# Antibody mutations at the surface of a Streptomyces IPT/TIG protein

Target, an IPT/TIG domain-containing protein from an unclassified Streptomyces: MPASHPAGDARDTPCSHGTRTTHGPTHHYTYLAVPAVSSLNPSSGPALGGTAVTLTGSGLTYADEVRFGSVPVPFTAVSDTQIIAVAPAGVPGTVTVVVRTPAGTASGIPYQYVT

Starting antibody Fv: VH: EVQLQQPGPVLVKPGASVRMSCKASGYDFAYSVMNWVKQSHGKSLEWIGIILPFNGVTKYNQKFKGKATLTVDTSSSTAYMELNSLTSEDSAVYYCTRYFYSYRRGTTLNYWGQGTSVTVSS VL: DVVLTQTPLSLPVNIGDQASISCKSTKSLPKYGGAAMLDWYLQKPGQSPQLLIYLVSKRASGVPDRFSGSGSGTDFTLKISRVEAEDLGVYYCFQTGNPSTFGSGTKLEIK

Predicted structure:
Amino acid sequence: MPASHPAGDARDTPCSHGTRTTHGPTHHYTYLAVPAVSSLNPSSGPALGGTAVTLTGSGLTYADEVRFGSVPVPFTAVSDTQIIAVAPAGVPGTVTVVVRTPAGTASGIPYQYVT
Amino acid sequence: EVQLQQPGPVLVKPGASVRMSCKASGYDFAYSVMNWVKQSHGKSLEWIGIILPFNGVTKYNQKFKGKATLTVDTSSSTAYMELNSLTSEDSAVYYCTRYFYSYRRGTTLNYWGQGTSVTVSS
Amino acid sequence: DVVLTQTPLSLPVNIGDQASISCKSTKSLPKYGGAAMLDWYLQKPGQSPQLLIYLVSKRASGVPDRFSGSGSGTDFTLKISRVEAEDLGVYYCFQTGNPSTFGSGTKLEIK
């Protein structure tokens, strides 16, 4: 389940770009914005892994996967704009960090593995 | 060697607040997530929340939102938890514990403080 | 949030018995290296929890081979092939996720 989900978690907005859970004849689906990640902090860390990295962006509430390169990692979606993820072990050099939600996959952002 | 040092037992009055520390050493405090866990006597472990020290970002278990406040002092490598408006239901042992990552294990809670016992007594 | 439900909550045994503890999650758990991120902790009386099993089935350093873990999907099991006195305490399953959560706990105690 996307982390998603929205349990109790109806998307109420005063000015809707989509709709929210309601009753009766109105639509009640959640509009999921396409995710984006604009920065990582830190943007580098040891090749042995273990660095907690904050991903900042938008549309992140229902993230269901975060990857460093090809490696999925555990993460916490703090809010719609922030995820904390723990970088796994990697090879020195640059990998692309990617976030996926039901609405799609954010364009990747570089993370530097250093020794 | 990783160590998480927590203070010994405290006795507090209902309605007061208590702030307890978790002094970390032996690892990169700023970039490792710190977890806090409650254990009431005879009850299961409950996750309270996390804080990432370098930027102060927190995520709380909804049950503890408004009750617990997590902060850090990075210059002293110390995490803090404050509990407010104490009642007898807050009497428990409170642990700090950090995620530890290794290639073989992924992320586990391998390092725990010894716990701080809080007793709320009228 | 993922809820982890353990059964039984109390497990009285004799020394030398086999013990088996179930942990069921409300949804599939995230994976690392092909295995669910489902761990088992033991809390002995008066002590902090200690890691026993990680990634469903792998024993942490120093954990005797009488402890084994198994499972997939939403159903996980910890077994102790021959209970010893030092195994007494409360067992918790734990999932690393968004957010992480502990199981309800199983107290292993002598009959």

HC and LC mark the antibody's heavy and light chains, each numbered sequentially. The site is largely uncharged: HC loops cover target strand residues, including A52, T54 and I84, and loop residues such as P88, while the LC lies along target P74 to A77. All structures are model-generated, and the binding effects are predicted from them rather than measured.

## The strand face and its borders

Round 1 introduces HC N55Q and HC K59M into the starting template. N55 hydrogen-bonds to target T54, while K59 rests on target T76 and bonds to the A77 backbone. Together, the mutations appear to strongly disfavor predicted binding. No reliable pose emerges. Methionine cannot make lysine's hydrogen bond, and glutamine may overreach, but their effects are not separated.

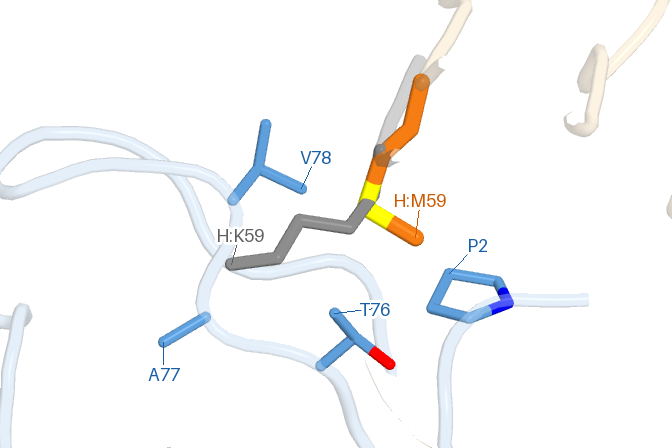
HC K59M is shown with the old side chain gray, the new one orange, and target T76, A77 and V78 blue. These views use one predicted model apiece and draw its polar contacts as dashes; some don't hold up in repeat predictions, and the text doesn't count them.

Round 2 pairs HC Y31R with LC M37L. Y31 lies against target P42 and T51 and shares a backbone hydrogen bond with target A52; M37 touches target P74. Per the model, binding moves sharply downward from the template. The variant cannot be placed confidently, perhaps because arginine substitutes poorly for a ring against proline.

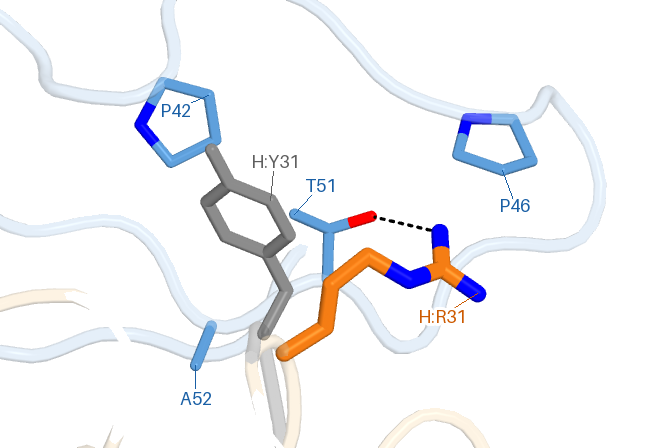
HC Y31R is shown with target P42, T51 and A52.

Round 3 combines HC Y31W, at the same contact, with HC Y103Q, whose tyrosine touches target A89. With these introduced, the predicted complex is much weaker. Its geometry is uncertain; tryptophan may be too bulky, or the A89 contact may matter.

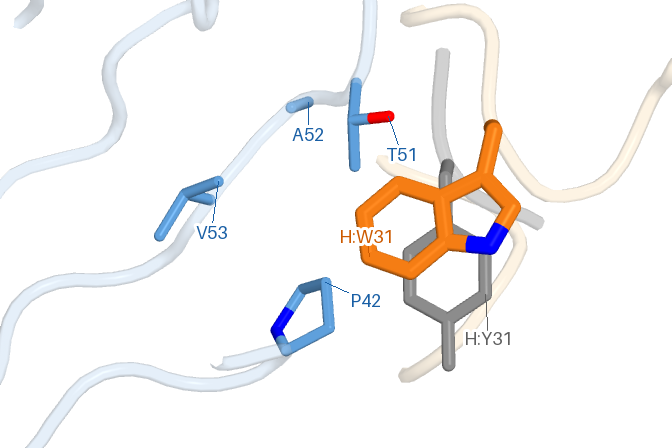
HC Y31W is overlaid on the template's pose near target P42, T51 and A52.

Round 4 makes HC V33I and HC F54N. V33 only grazes target A52 and I84, and F54 leans on target N41. For predicted binding, the pair is beneficial, and it becomes part of the template. I33 now packs against A52 and I84, while N54 just brushes N41. Isoleucine's extra carbon plausibly fills a hydrophobic gap, although the polar replacement at HC 54 may also contribute.

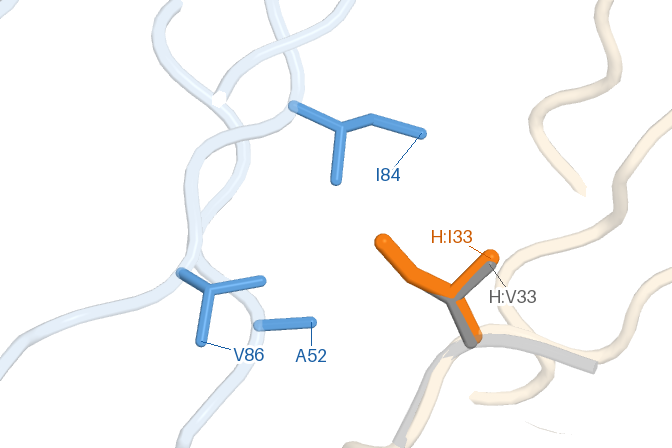
HC V33I is shown with target A52, I84 and V86.

Round 5 tests HC L52F and LC T96K. L52 sits on target A52 and I84, and T96 on target P74. The antibody is expected to hold on far more loosely than the template does. No dependable pose results. A ring may crowd the strand face, and lysine brings charge toward a nonpolar proline.

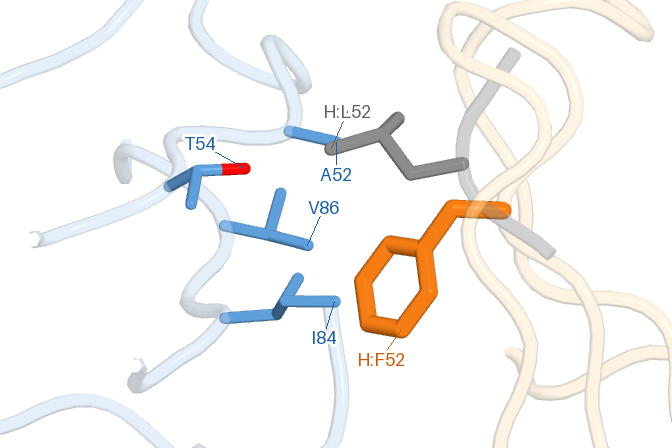
HC L52F is shown with target A52, T54 and I84.

## CDR-H3 and the light-chain edge

Round 6 introduces HC F100A and LC A36I, where neither original residue keeps a consistent target contact. Predicted binding goes up, and both mutations carry forward. The new side chains also lack steady contacts, but the pose shifts and LC Y32 gains packing against target V73. The benefit may be indirect, through loop shape; contacts at the mutated positions do not explain it.

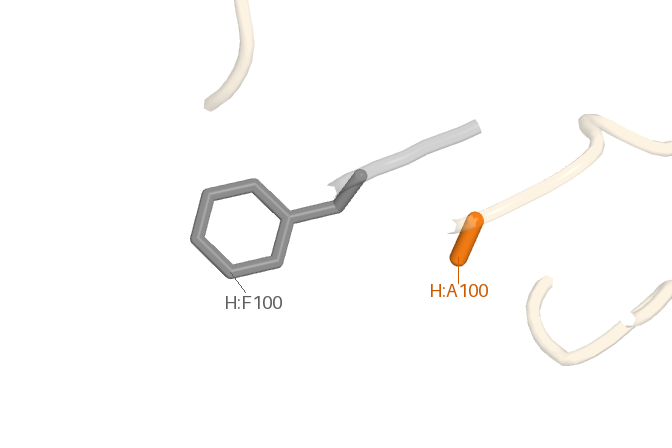
HC F100A is shown with no target residue close enough to draw.

Round 7 makes LC Y32W and LC M37F. Y32 covers target V73 and P74, and M37 also meets P74. As a pair, the mutations appear to disfavor binding in the model. Both keep their contacts, and W32 also reaches target F75 in a shifted pose. The larger rings may gain reach at the expense of overall fit.

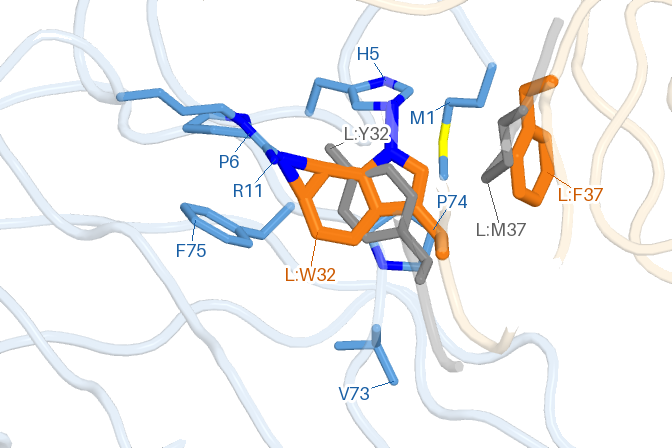
LC Y32W and LC M37F are shown with target V73, P74 and F75.

## The heavy-chain core and flanking prolines

Round 8 combines HC L52K and HC N54G. L52 contacts target A52 and I84, and in the current template N54 hydrogen-bonds to target N41. Modelled binding moves steeply downward. With no trustworthy pose, the cause is uncertain, but lysine would put charge on a hydrophobic patch and glycine removes a bonding side chain.

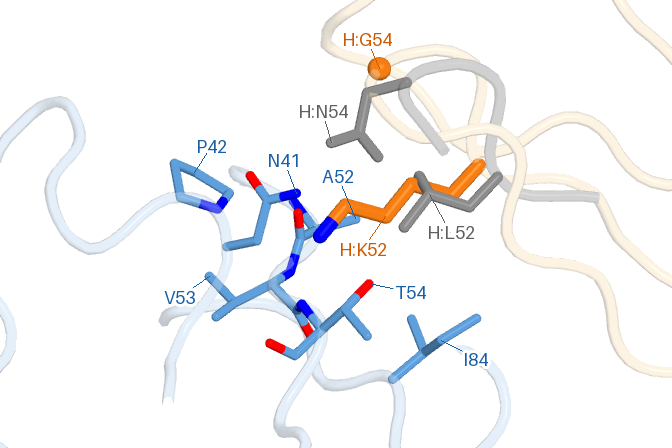
HC L52K and HC N54G are overlaid on the template's pose near target N41, A52 and I84.

Round 9 tests HC Y31D and HC Y101V. Y31 covers target P42 and T51; Y101 spans target G49, G50, V86 and P88 and bonds to the A89 backbone. The pair is predicted to be highly detrimental. D31 merely skims target A52, V101 scarcely reaches V86, and the shifted pose loses the bond from HC N54 to target N41. Short side chains apparently cannot cover these surfaces.

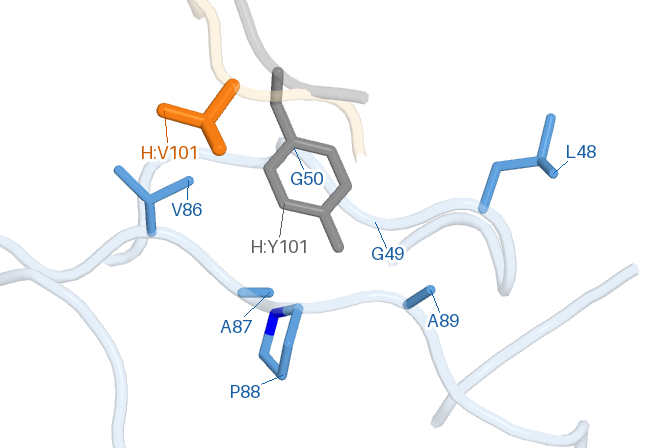
HC Y101V is shown with target G49, G50, V86, P88 and A89.

Round 10 introduces HC Y31G and LC Y32M, replacing the tyrosines on target P42 and T51 and on target V73 and P74, respectively. The computed complex is far weaker. It has no well-defined arrangement, possibly because rings against these prolines help orient the antibody.

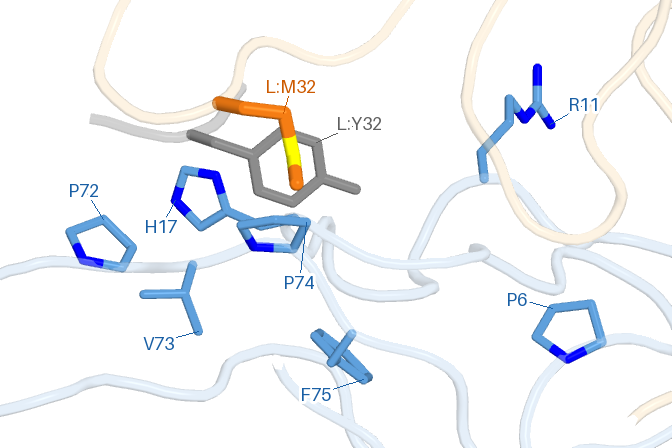
LC Y32M is shown with target P72, V73 and P74.

Round 11 makes HC I33L and LC T96S. I33 packs against target A52 and I84, while T96 now only brushes target P74. The antibody is predicted to grip much more loosely than the template. The pose shifts, L33 keeps I84 but loses A52, and S96 has no lasting contact. Isoleucine's branching near the backbone may fit this spot better than leucine's shape.

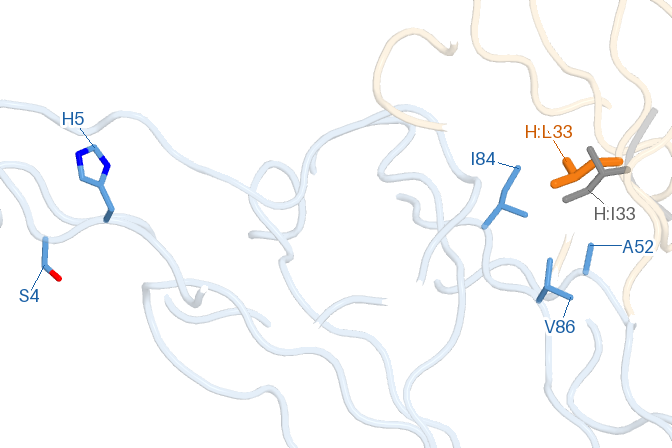
HC I33L is shown with target A52, I84 and V86.

## Around CDR-H1 and CDR-H2

Round 12 pairs HC S32Y with HC N55D. S32 has no regular target contact, and N55 hydrogen-bonds to target T54. Computed binding rises, and the template takes both mutations. D55 keeps the bond, and HC Y32 lightly touches target G50 and A52. As the pose shifts, HC V57 gains target Q82, HC K59 gains target V78, and HC Y99 bonds to the target G50 backbone, although HC Y101 leaves target V86. This reseating may account for the improvement.

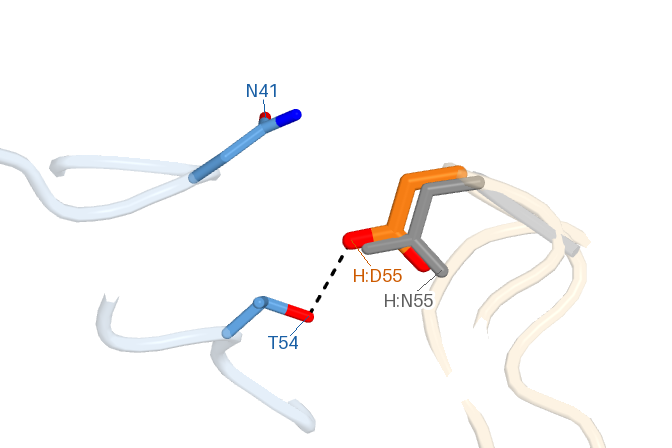
HC N55D is shown with target N41 and T54.

Round 13 tests HC I50N and LC Y32L. I50 rests against target T76, and LC Y32 against target V73 and P74. Jointly, they appear to weigh heavily against predicted binding. The model finds no convincing placement; lost nonpolar packing at either position could be responsible.

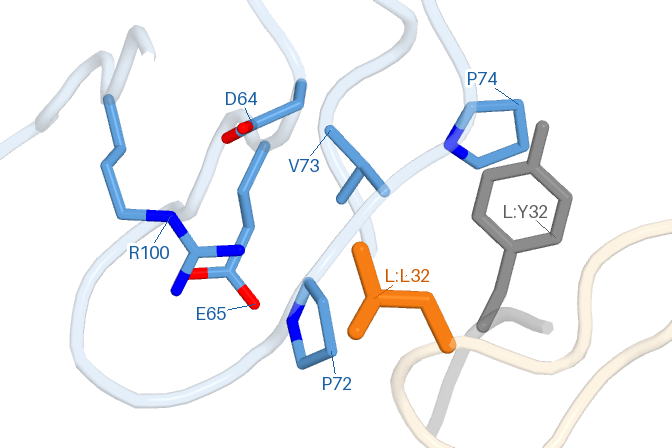
LC Y32L is overlaid on the template's pose near target P72, V73 and P74.

Round 14 introduces HC I50W and HC L52Y, where I50 meets target T76 and L52 meets target A52 and I84. Per the model, binding falls far below the template's. Those contacts persist, W50 adds target I84, and Y52 bonds to the A52 backbone. In the shifted pose, HC Y32 gains target T51 and HC D55 bonds to target Q82. However, HC Y31 loses T51, HC I33 loses I84, and HC N54 loses its bond to target N41. The rings seem to displace better-fitting neighbors.

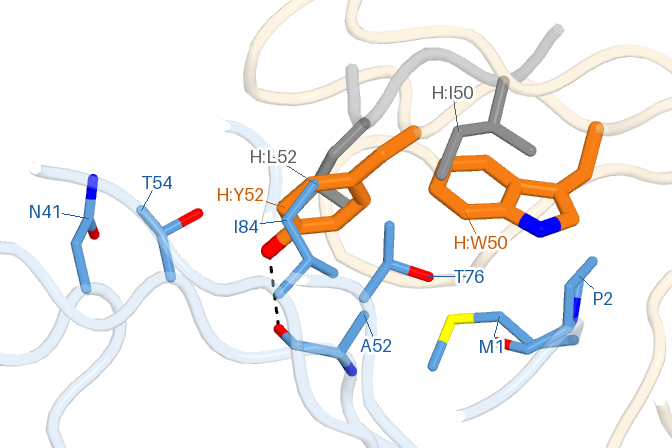
HC I50W and HC L52Y are shown with target A52, T76 and I84.

Round 15 makes HC Y31I and HC Y32L. Y31 lies on target P42 and T51, while Y32 grazes target G50 and A52. For modelled binding, the pair is severely detrimental. I31 retains only the backbone bond to A52, and L32 skims G50. The pose shifts, separating HC Y99 from target G50 and V86, and LC T96 from target P74. The backbone bond alone seems insufficient without the ring's packing.

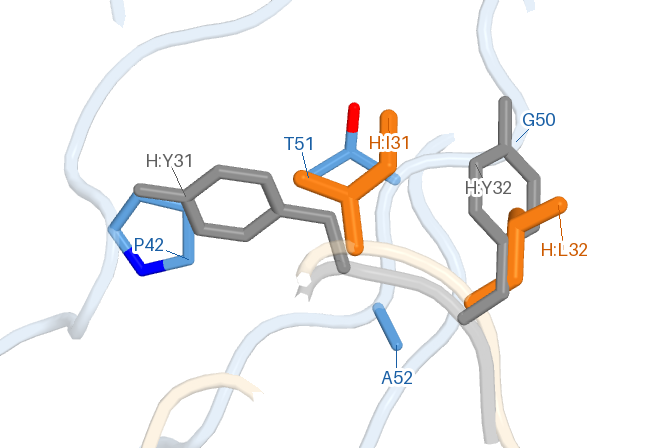
HC Y31I and HC Y32L are shown with target P42, G50, T51 and A52.

## The whole interface

The best design is the round 12 template, predicted to bind far better than the start. It carries HC S32Y, V33I, F54N, N55D and F100A, plus LC A36I.

Final antibody Fv: VH: EVQLQQPGPVLVKPGASVRMSCKASGYDFAYYIMNWVKQSHGKSLEWIGIILPNDGVTKYNQKFKGKATLTVDTSSSTAYMELNSLTSEDSAVYYCTRYAYSYRRGTTLNYWGQGTSVTVSS VL: DVVLTQTPLSLPVNIGDQASISCKSTKSLPKYGGAIMLDWYLQKPGQSPQLLIYLVSKRASGVPDRFSGSGSGTDFTLKISRVEAEDLGVYYCFQTGNPSTFGSGTKLEIK

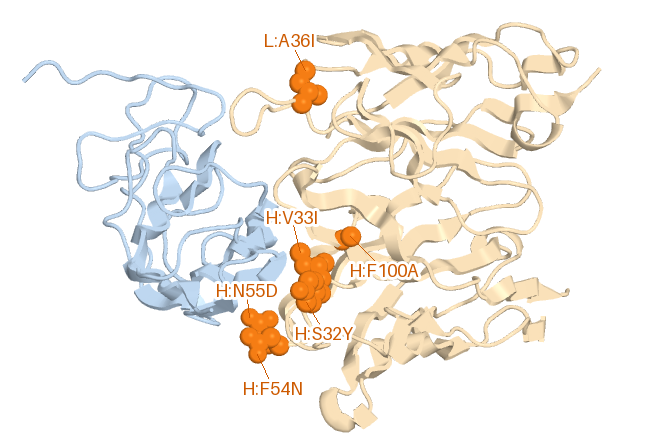
The final complex shows the target in pale blue, the antibody in pale orange, and the side chains that differ from the start as orange spheres.

Because every mutation is tested in a pair, preferences at single positions are inferences. The predictions favor a closely fitted aliphatic center: isoleucine at HC 33 and leucine at HC 52 over target A52 and I84, with isoleucine at HC 50 on target T76. Around it, they favor tyrosines at HC 31, HC 101 and LC 32, against target P42, P88 and P74, respectively.

At the polar contacts, the favored design places short hydrogen-bonding side chains, HC N54 and D55, opposite target N41 and T54, and retains HC K59 and LC N98 for the target A77 backbone. The predictions argue against rings or charge in the aliphatic center, against replacing the flanking tyrosines, and against bulk that adds contacts while dislodging existing ones.